# Substitutions in a minibinder for bacterial aspartate kinase

The target is a bacterial aspartate kinase.

Target sequence: MLPEEVAPVAEERVSFERERGVSAIVVSPEVAYLFVRVPHPVEVPLQRLAILGTLQEAGISIFLIKLQRLGLSFGVQATDMERTRAVLERAGFQVTVKPHRVMVSVFAQNMRELHGVLARIAEIMYESGTAIEQISDAHDRVTCLIEASKAPQVVARLRRAFRLRERAIRWQAQQPTTAR

Starting binder: SKKEKEIEELLEELYKAIGAMGGPSKLQIKLAKVLNRIYAQIRKSDDIKEKLKLLKELIEELQELAADDDTPDAKKFKKKVKKIAKKFEELEKQ

Backbone model:
């Protein structure tokens, strides 16, 4: 704080405007995104329930769930990727895996009141050559699923576009599961 | 082949019988999981005798899972599976 006191009024005004809008960017540990295809085209909703029941029995946490015409898509932690694939393939499903993804979350206090934030995020992703493979929003954030290799560039562009300080950027560490 | 087509028709009838049970239930989900697992094994096989053995095991396992459930949906399901089992027995004789 004090090293930036040379222009305290300008920094304070800019910080206030950013704090009324986008306030932080958080990058998850690596995740994988799976597409699970049901084996039969009849009674697809029933077969999606079977996918979910299989995951529940295996104790596998999933997120960013999307209903697909012939299946289900979702994310898992990278450390669960191989186990999830094996369990579902054993249960009779075809599984397509996109590894090396991250979730980039853009936070704001009242995201729903911020006109154009989603559009600005989409523009930055497009300009960065980065596909948004899944997106979700809540009252305080927009979360984008992207390739992990693209995250440093995307985050740098988002930080610049929303005029965030480096301390507003947080890269979450992978939690070790076997340490317990 | 003609037998493979008839096997597939019985499998479709099983999916429909489970799907006709009202709402999601623990029994319906258990039945769907068994059906999906064994159907995948049937699809992988190139041997008609193995497909018939797997289909018999499937029918028996579905009947066993529903055996002690006396809800109206389970009773309807058991009647449908009994009819399918009869069709399977005729198919085996061919």
């Amino acid at each position: 704080m004090l090293p930036e006191e040379v222009a305290p009024v300008a920094e304070e005004r800019v910080s206030f405007e950013r704090e009324r809008g986008v306030s932080a960017i958080v990058v998850s540990p690596e995740v994988a995104y799976l597409f699970v295809r049901v084996p039969h085209p009849v009674e697809v909703p029933l077969q999606r329930l079977a996918i979910l029941g299989t995951l529940q029995e295996a104790g596998i946490s999933i997120f960013l769930i999307k209903l697909q015409r012939l299946g289900l898509s979702f994310g898992v932690q990278a450390t669960d990727m191989e186990r999830t694939r094996a369990v579902l393939e054993r249960a009779g499903f075809q599984v397509t895996v996109k590894p090396h993804r991250v979730m980039v979350s853009v936070f704001a206090q009242n995201m729903r009141e911020l006109h154009g934030v989603l559009a600005r995020i989409a523009e930055i992703m497009y300009e960065s050559g980065t596909a948004i493979e899944q997106i979700s929003d809540a009252h305080d954030r927009v979360t984008c699923l992207i390739e992990a290799s693209k995250a440093p560039q995307v985050v740098a562009r988002l930080r610049r576009a929303f005029r965030l300080r480096e301390r507003a950027i947080r890269w979450q560490a992978q939690q070790p599961t076997t340490a317990r | 082949s003609k037998k493979e087509k008839e096997i597939e028709e019985l499998l479709e009838e099983l999916y429909k019988a489970i799907g006709a049970m009202g709402g999601p239930s623990k029994l319906q989900i258990k039945l769907a999981k068994v059906l999906n697992r064994i159907y995948a094994q049937i699809r992988k096989s190139d041997d008609i005798k193995e497909k018939l053995k797997l289909l018999k095991e499937l029918i028996e396992e579905l009947q066993e899972l529903a055996a002690d459930d006396d809800t109206p949906d389970a009773k309807k399901f058991k009647k449908k599976v009994k009819k399918i089992a009869k069709k399977f027995e005729e198919l085996e004789k061919q």

Every structure and outcome here is a computational prediction, untested by experiment.

## Step 1: I18R, A32Y and R43I

Computed binding drops sharply with I18R, A32Y and R43I. In the starting binder, Ile18 on helix 1 and Ala32 on helix 2 both rest against target Leu46, while Arg43 hydrogen-bonds to the backbone of target Pro39. The variant cannot be placed reliably. Charge or bulk beside the leucine could be responsible, as could losing the hydrogen bond. The starting design remains the current lead.

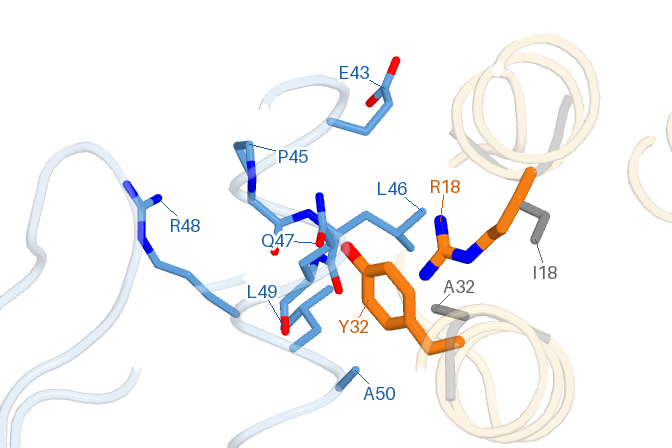
A32Y and I18R overlaid on the earlier pose near target Leu46, with old side chains gray, new ones orange and target residues blue. The close-ups each come from a single predicted structure, whose polar contacts are dashed; some don't hold up in repeat predictions, and the text doesn't count them.

## Step 2: K16Y and Y39I

The K16Y and Y39I variant ranks far lower and is set aside. In the current lead, Lys16 lies against target Val42, and Tyr39 against target Pro39 and His40. No dependable binding geometry emerges for the variant. A short, branched isoleucine may cover those two rings less well than tyrosine does.

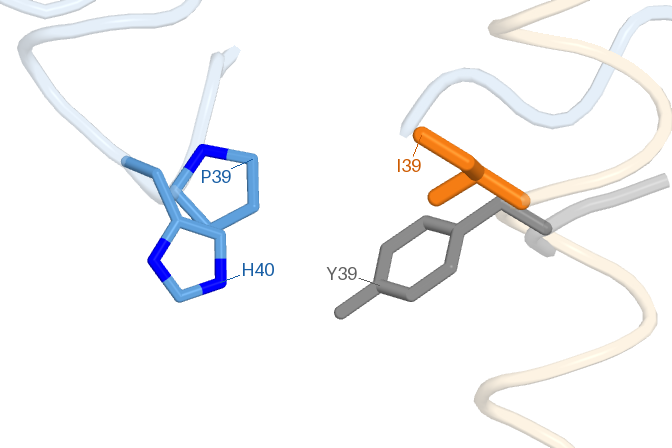
Y39I beside target Pro39 and His40.

## Step 3: E12F, K33T and N36L

Together, E12F, K33T and N36L are expected to reduce affinity greatly, and none is kept. Binder Glu12 originally meets target Val42, Lys33 forms a salt bridge with target Glu57, and Asn36 sits among target Pro39, Gln47 and Phe93. Threonine cannot supply that salt bridge, but with the variant's placement uncertain, the cause stays open.

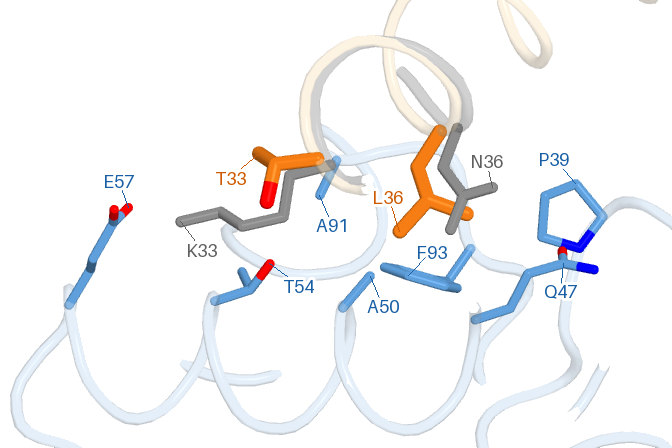
N36L and K33T overlaid on the earlier pose near target Gln47, Glu57 and Phe93.

## Step 4: I18L and N36V

Computed binding rises sharply with I18L and N36V, and this design becomes the current lead. The partners stay the same: binder Leu18 touches target Leu46, and Val36 touches target Pro39, Gln47 and Phe93. Valine plausibly suits this largely nonpolar patch because it avoids the cost of pulling an amide away from water, although either substitution could contribute.

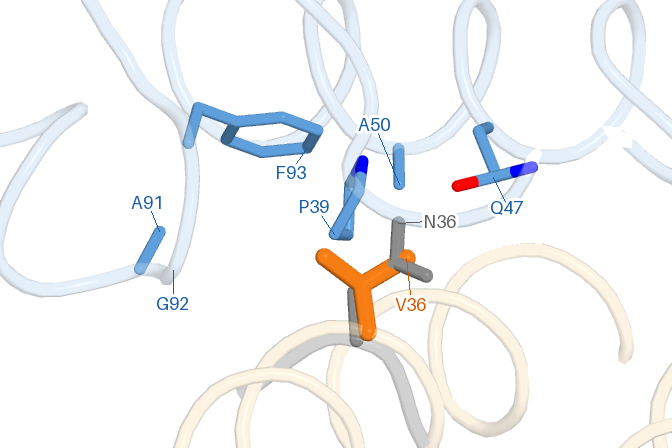
N36V among target Pro39, Gln47 and Phe93.

## Step 5: Q28Y, R37W and Y39I

With Q28Y, R37W and Y39I, the design ranks far below the current lead, which stands. Beforehand, binder Gln28 contacts target Leu46, Arg37 grazes target Arg90 and Ala91, and Tyr39 covers target Pro39 and His40. The new contacts cannot be assigned with confidence. Y39I has now appeared in two large losses, though never alone.

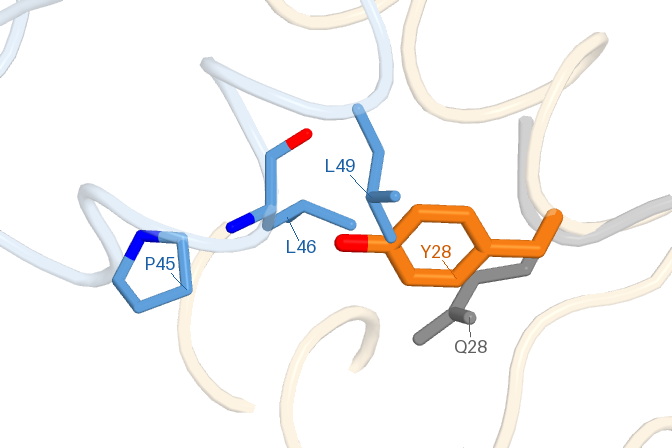
Q28Y overlaid on the earlier pose near target Pro45, Leu46 and Leu49.

## Step 6: Q28F and A32Y

Q28F and A32Y send computed binding steeply down and are dropped. Binder Gln28 and Ala32 share target Leu46 as a partner, and the variant finds no convincing fit. Aromatic rings often pair well with leucine, but here they may need more room than the interface offers.

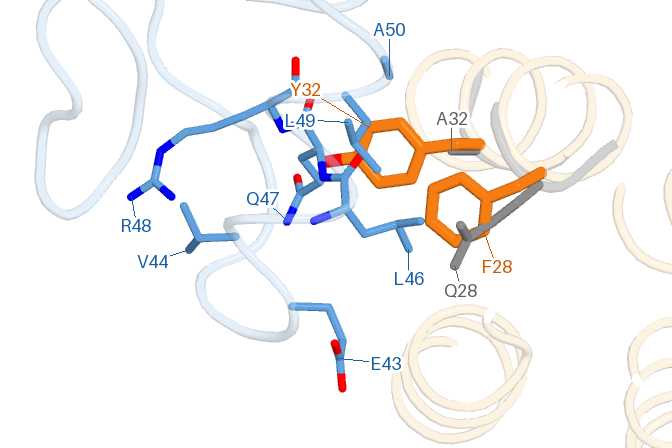
A32Y and Q28F overlaid on the earlier pose around target Leu46.

## Step 7: E12Q, K33G and R37K

The combination of E12Q, K33G and R37K ranks lower, so the current lead holds. Binder Gln12 sits more firmly against target His40 and Val42, Lys37 settles on target Ala91, and Val36 gains target Gly92. Gly33, however, loses the salt bridge to target Glu57 and only brushes target Ala50. Those losses, along with glycine's tendency to destabilize helices, may outweigh the added contacts.

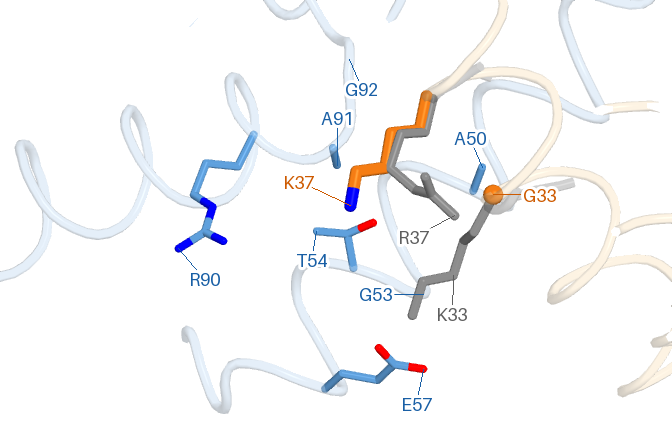
K33G and R37K near target Ala50, Glu57 and Ala91.

## Step 8: E8Q and K16R

Computed binding is essentially unchanged by E8Q and K16R, and the pair is not adopted. Binder Glu8 hydrogen-bonds to target His40, whereas Gln8 has no consistent partner. Arg16 skims target Val42 and Glu43, just as lysine does. The hydrogen bond therefore seems dispensable, unless the arginine compensates for it.

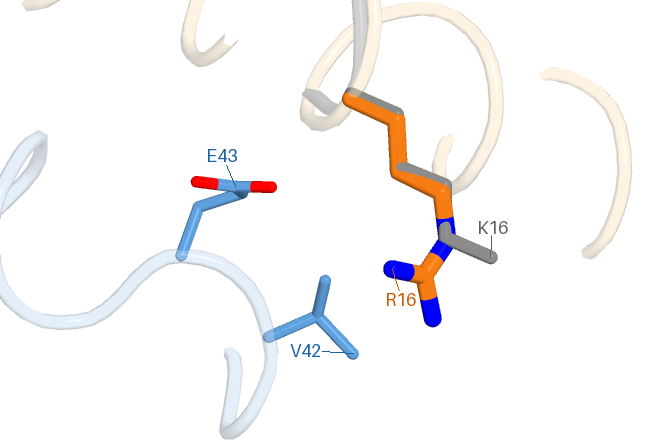
K16R beside target Val42 and Glu43.

## Step 9: R37S and Y39F

A large reduction in affinity is expected from R37S and Y39F, so neither carries forward. Binder Arg37 has only glancing contact with target Arg90 and Ala91, while Tyr39 leans on target Pro39 and His40. The variant has no trustworthy placement. Phenylalanine keeps the ring, so the tyrosine hydroxyl or the arginine may matter more than the contacts reveal.

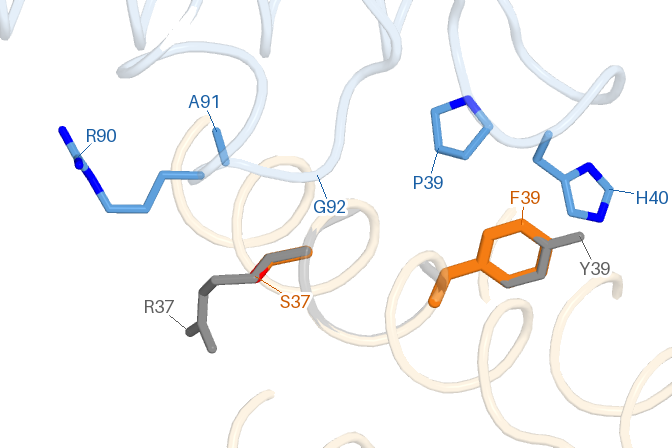
Y39F and R37S near target Pro39, His40, Arg90 and Ala91.

## Step 10: A32V

On its own, A32V ranks far lower, and alanine stays. Binder Ala32 nestles against target Leu46, and adding just two methyl groups leaves the complex poorly defined. The likely reason is a tight space, which would also fit both earlier A32Y variants.

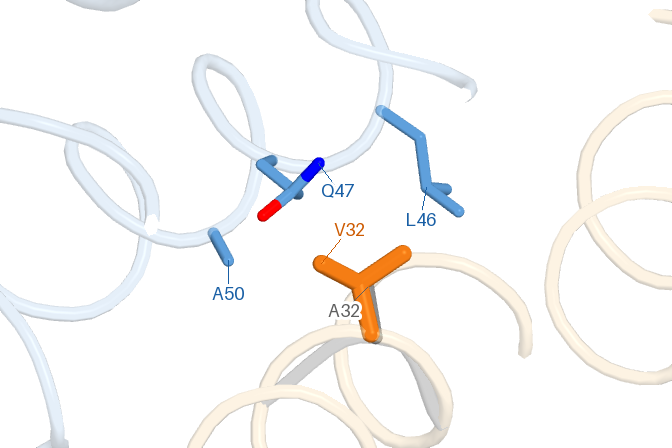
A32V overlaid on the earlier pose near target Leu46, Gln47 and Ala50.

## Step 11: E8S, A32F and R43F

Computed binding falls a long way with E8S, A32F and R43F, and all are discarded. They replace binder side chains that hydrogen-bond to target His40 and the Pro39 backbone, and put a ring where alanine meets target Leu46. The resulting arrangement is uncertain, but crowding at binder position 32 could be enough to explain the loss.

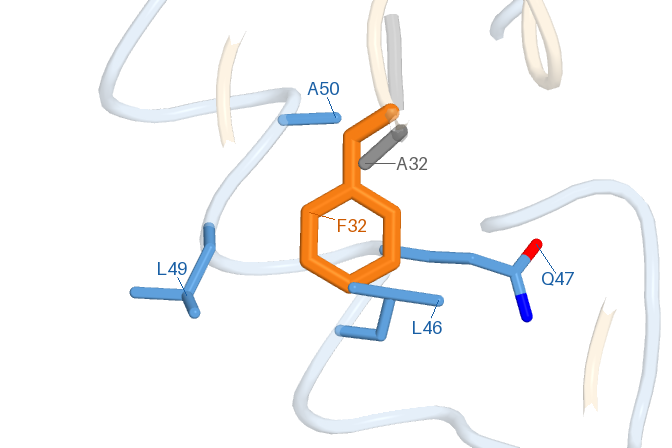
A32F overlaid on the earlier pose near target Leu46 and Ala50.

## Step 12: E8S, E12T and A40N

The design carrying E8S, E12T and A40N ranks much lower and is not retained. In the current lead, Glu8 bonds to target His40, Glu12 lightly touches target His40 and Val42, and Ala40 lies against target Gly92. No reliable complex is predicted afterward. Contact with glycine means a close approach to the backbone, so asparagine may be too large.

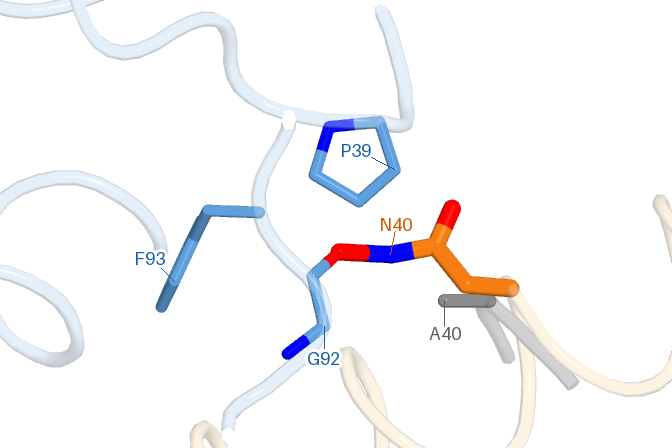
A40N near target Pro39, Gly92 and Phe93.

## Step 13: K33R and V36N

K33R and V36N are expected to reduce affinity substantially, leaving the current lead in place. Binder Arg33 preserves both the contact with target Ala50 and the salt bridge to target Glu57. Asn36 keeps target Pro39 and Gln47 but loses Phe93, and binder Tyr15 trades target Glu43 for Val42. Read alongside step 4, this suggests that valine at binder position 36 matters, though neither step isolates it.

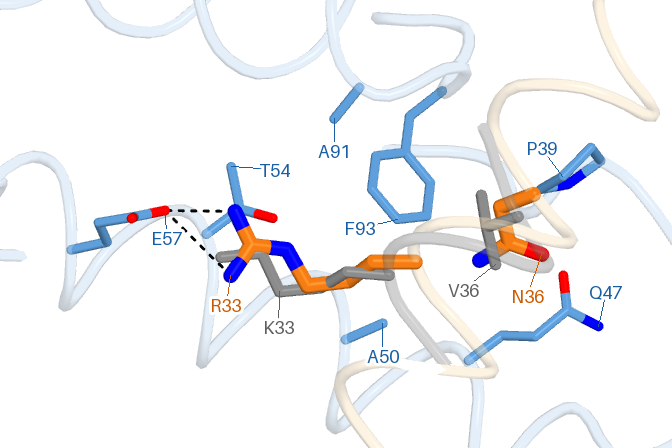
V36N and K33R near target Pro39, Gln47, Glu57 and Phe93.

## Step 14: K33Q

Computed binding goes up with K33Q alone, making this the current lead. Binder Gln33 still touches target Ala50 but exchanges the Glu57 salt bridge for a hydrogen bond to target Thr54. Elsewhere, binder Glu12 gains firmer contact with target His40, Val36 picks up target Gly92, and Pro24 loses target Leu49. Exposed salt bridges often contribute little because water competes for both charges, and the shorter, neutral glutamine may seat the helix better.

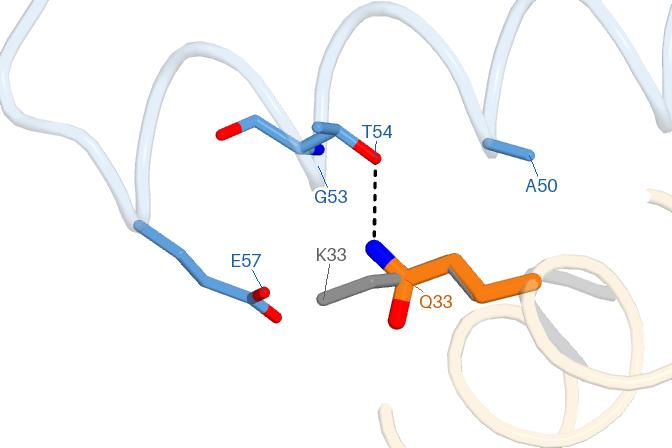
K33Q near target Ala50, Thr54 and Glu57.

## Step 15: Q33M

Q33M ranks lower, so glutamine is retained. Methionine cannot reproduce the amide's hydrogen bond to target Thr54. The binder adopts a different pose, with Met33 against target Leu49 and Leu52 instead of Ala50. The polar contact may therefore help fix how the helices line up.

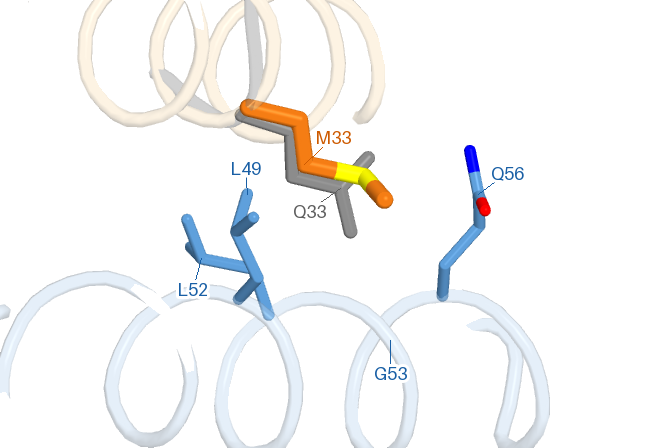
Q33M near target Leu49 and Leu52, with the old binder overlaid on the new pose.

## Step 16: E12R, K16R and L18I

E12R, K16R and L18I are expected to enhance affinity, and all are kept. Binder Arg12 touches target His40 and Val42, as glutamate does. Arg16 only skims target Val42 and Glu43, where lysine rests on Val42. Ile18 keeps target Leu46, and Pro24 regains target Leu49. A more positive helix 1 might complement target Glu43, but the contacts single out no substitution.

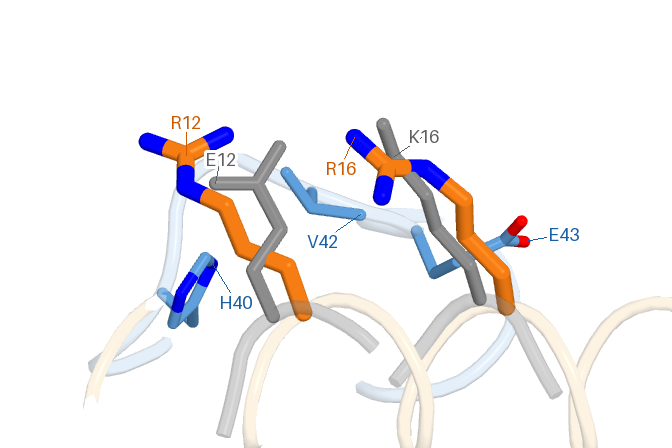
E12R and K16R near target His40, Val42 and Glu43.

## The final design

The design from step 16 is the best overall and ranks far higher than the start. It carries E12R, K16R, K33Q and N36V, with position 18 back to isoleucine, and its interface is predicted with confidence.

Final binder: SKKEKEIEELLRELYRAIGAMGGPSKLQIKLAQVLVRIYAQIRKSDDIKEKLKLLKELIEELQELAADDDTPDAKKFKKKVKKIAKKFEELEKQ

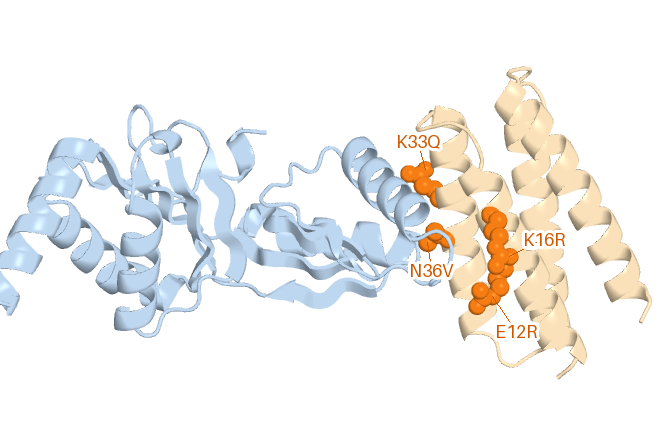
The whole final complex, with the target pale blue, the binder pale orange and side chains that differ from the start as orange spheres.

## What this target wants from a binder

The predictions favor compact nonpolar side chains along binder helix 2: Ala32 against target Leu46, Val36 among target Pro39, Gln47, Gly92 and Phe93, and probably Ala40 against target Gly92. At binder position 33 they prefer glutamine, hydrogen-bonded to target Thr54, over lysine or methionine. Binder Tyr39 and Gln28 seem worth preserving, although they change only alongside other substitutions.

On helix 1, either isoleucine or leucine at position 18 can cover target Leu46. Binder Tyr15, never varied, spans target His40, Glu43 and Gln47. Arginines at binder positions 12 and 16 are favored as part of a combination.

The clearest thing to avoid is enlarging binder position 32, where even valine sharply lowers computed binding. Glycine at 33 and asparagine at 36 also look unfavorable, and every variant that introduces a new aromatic residue ranks far lower, though always with other changes present.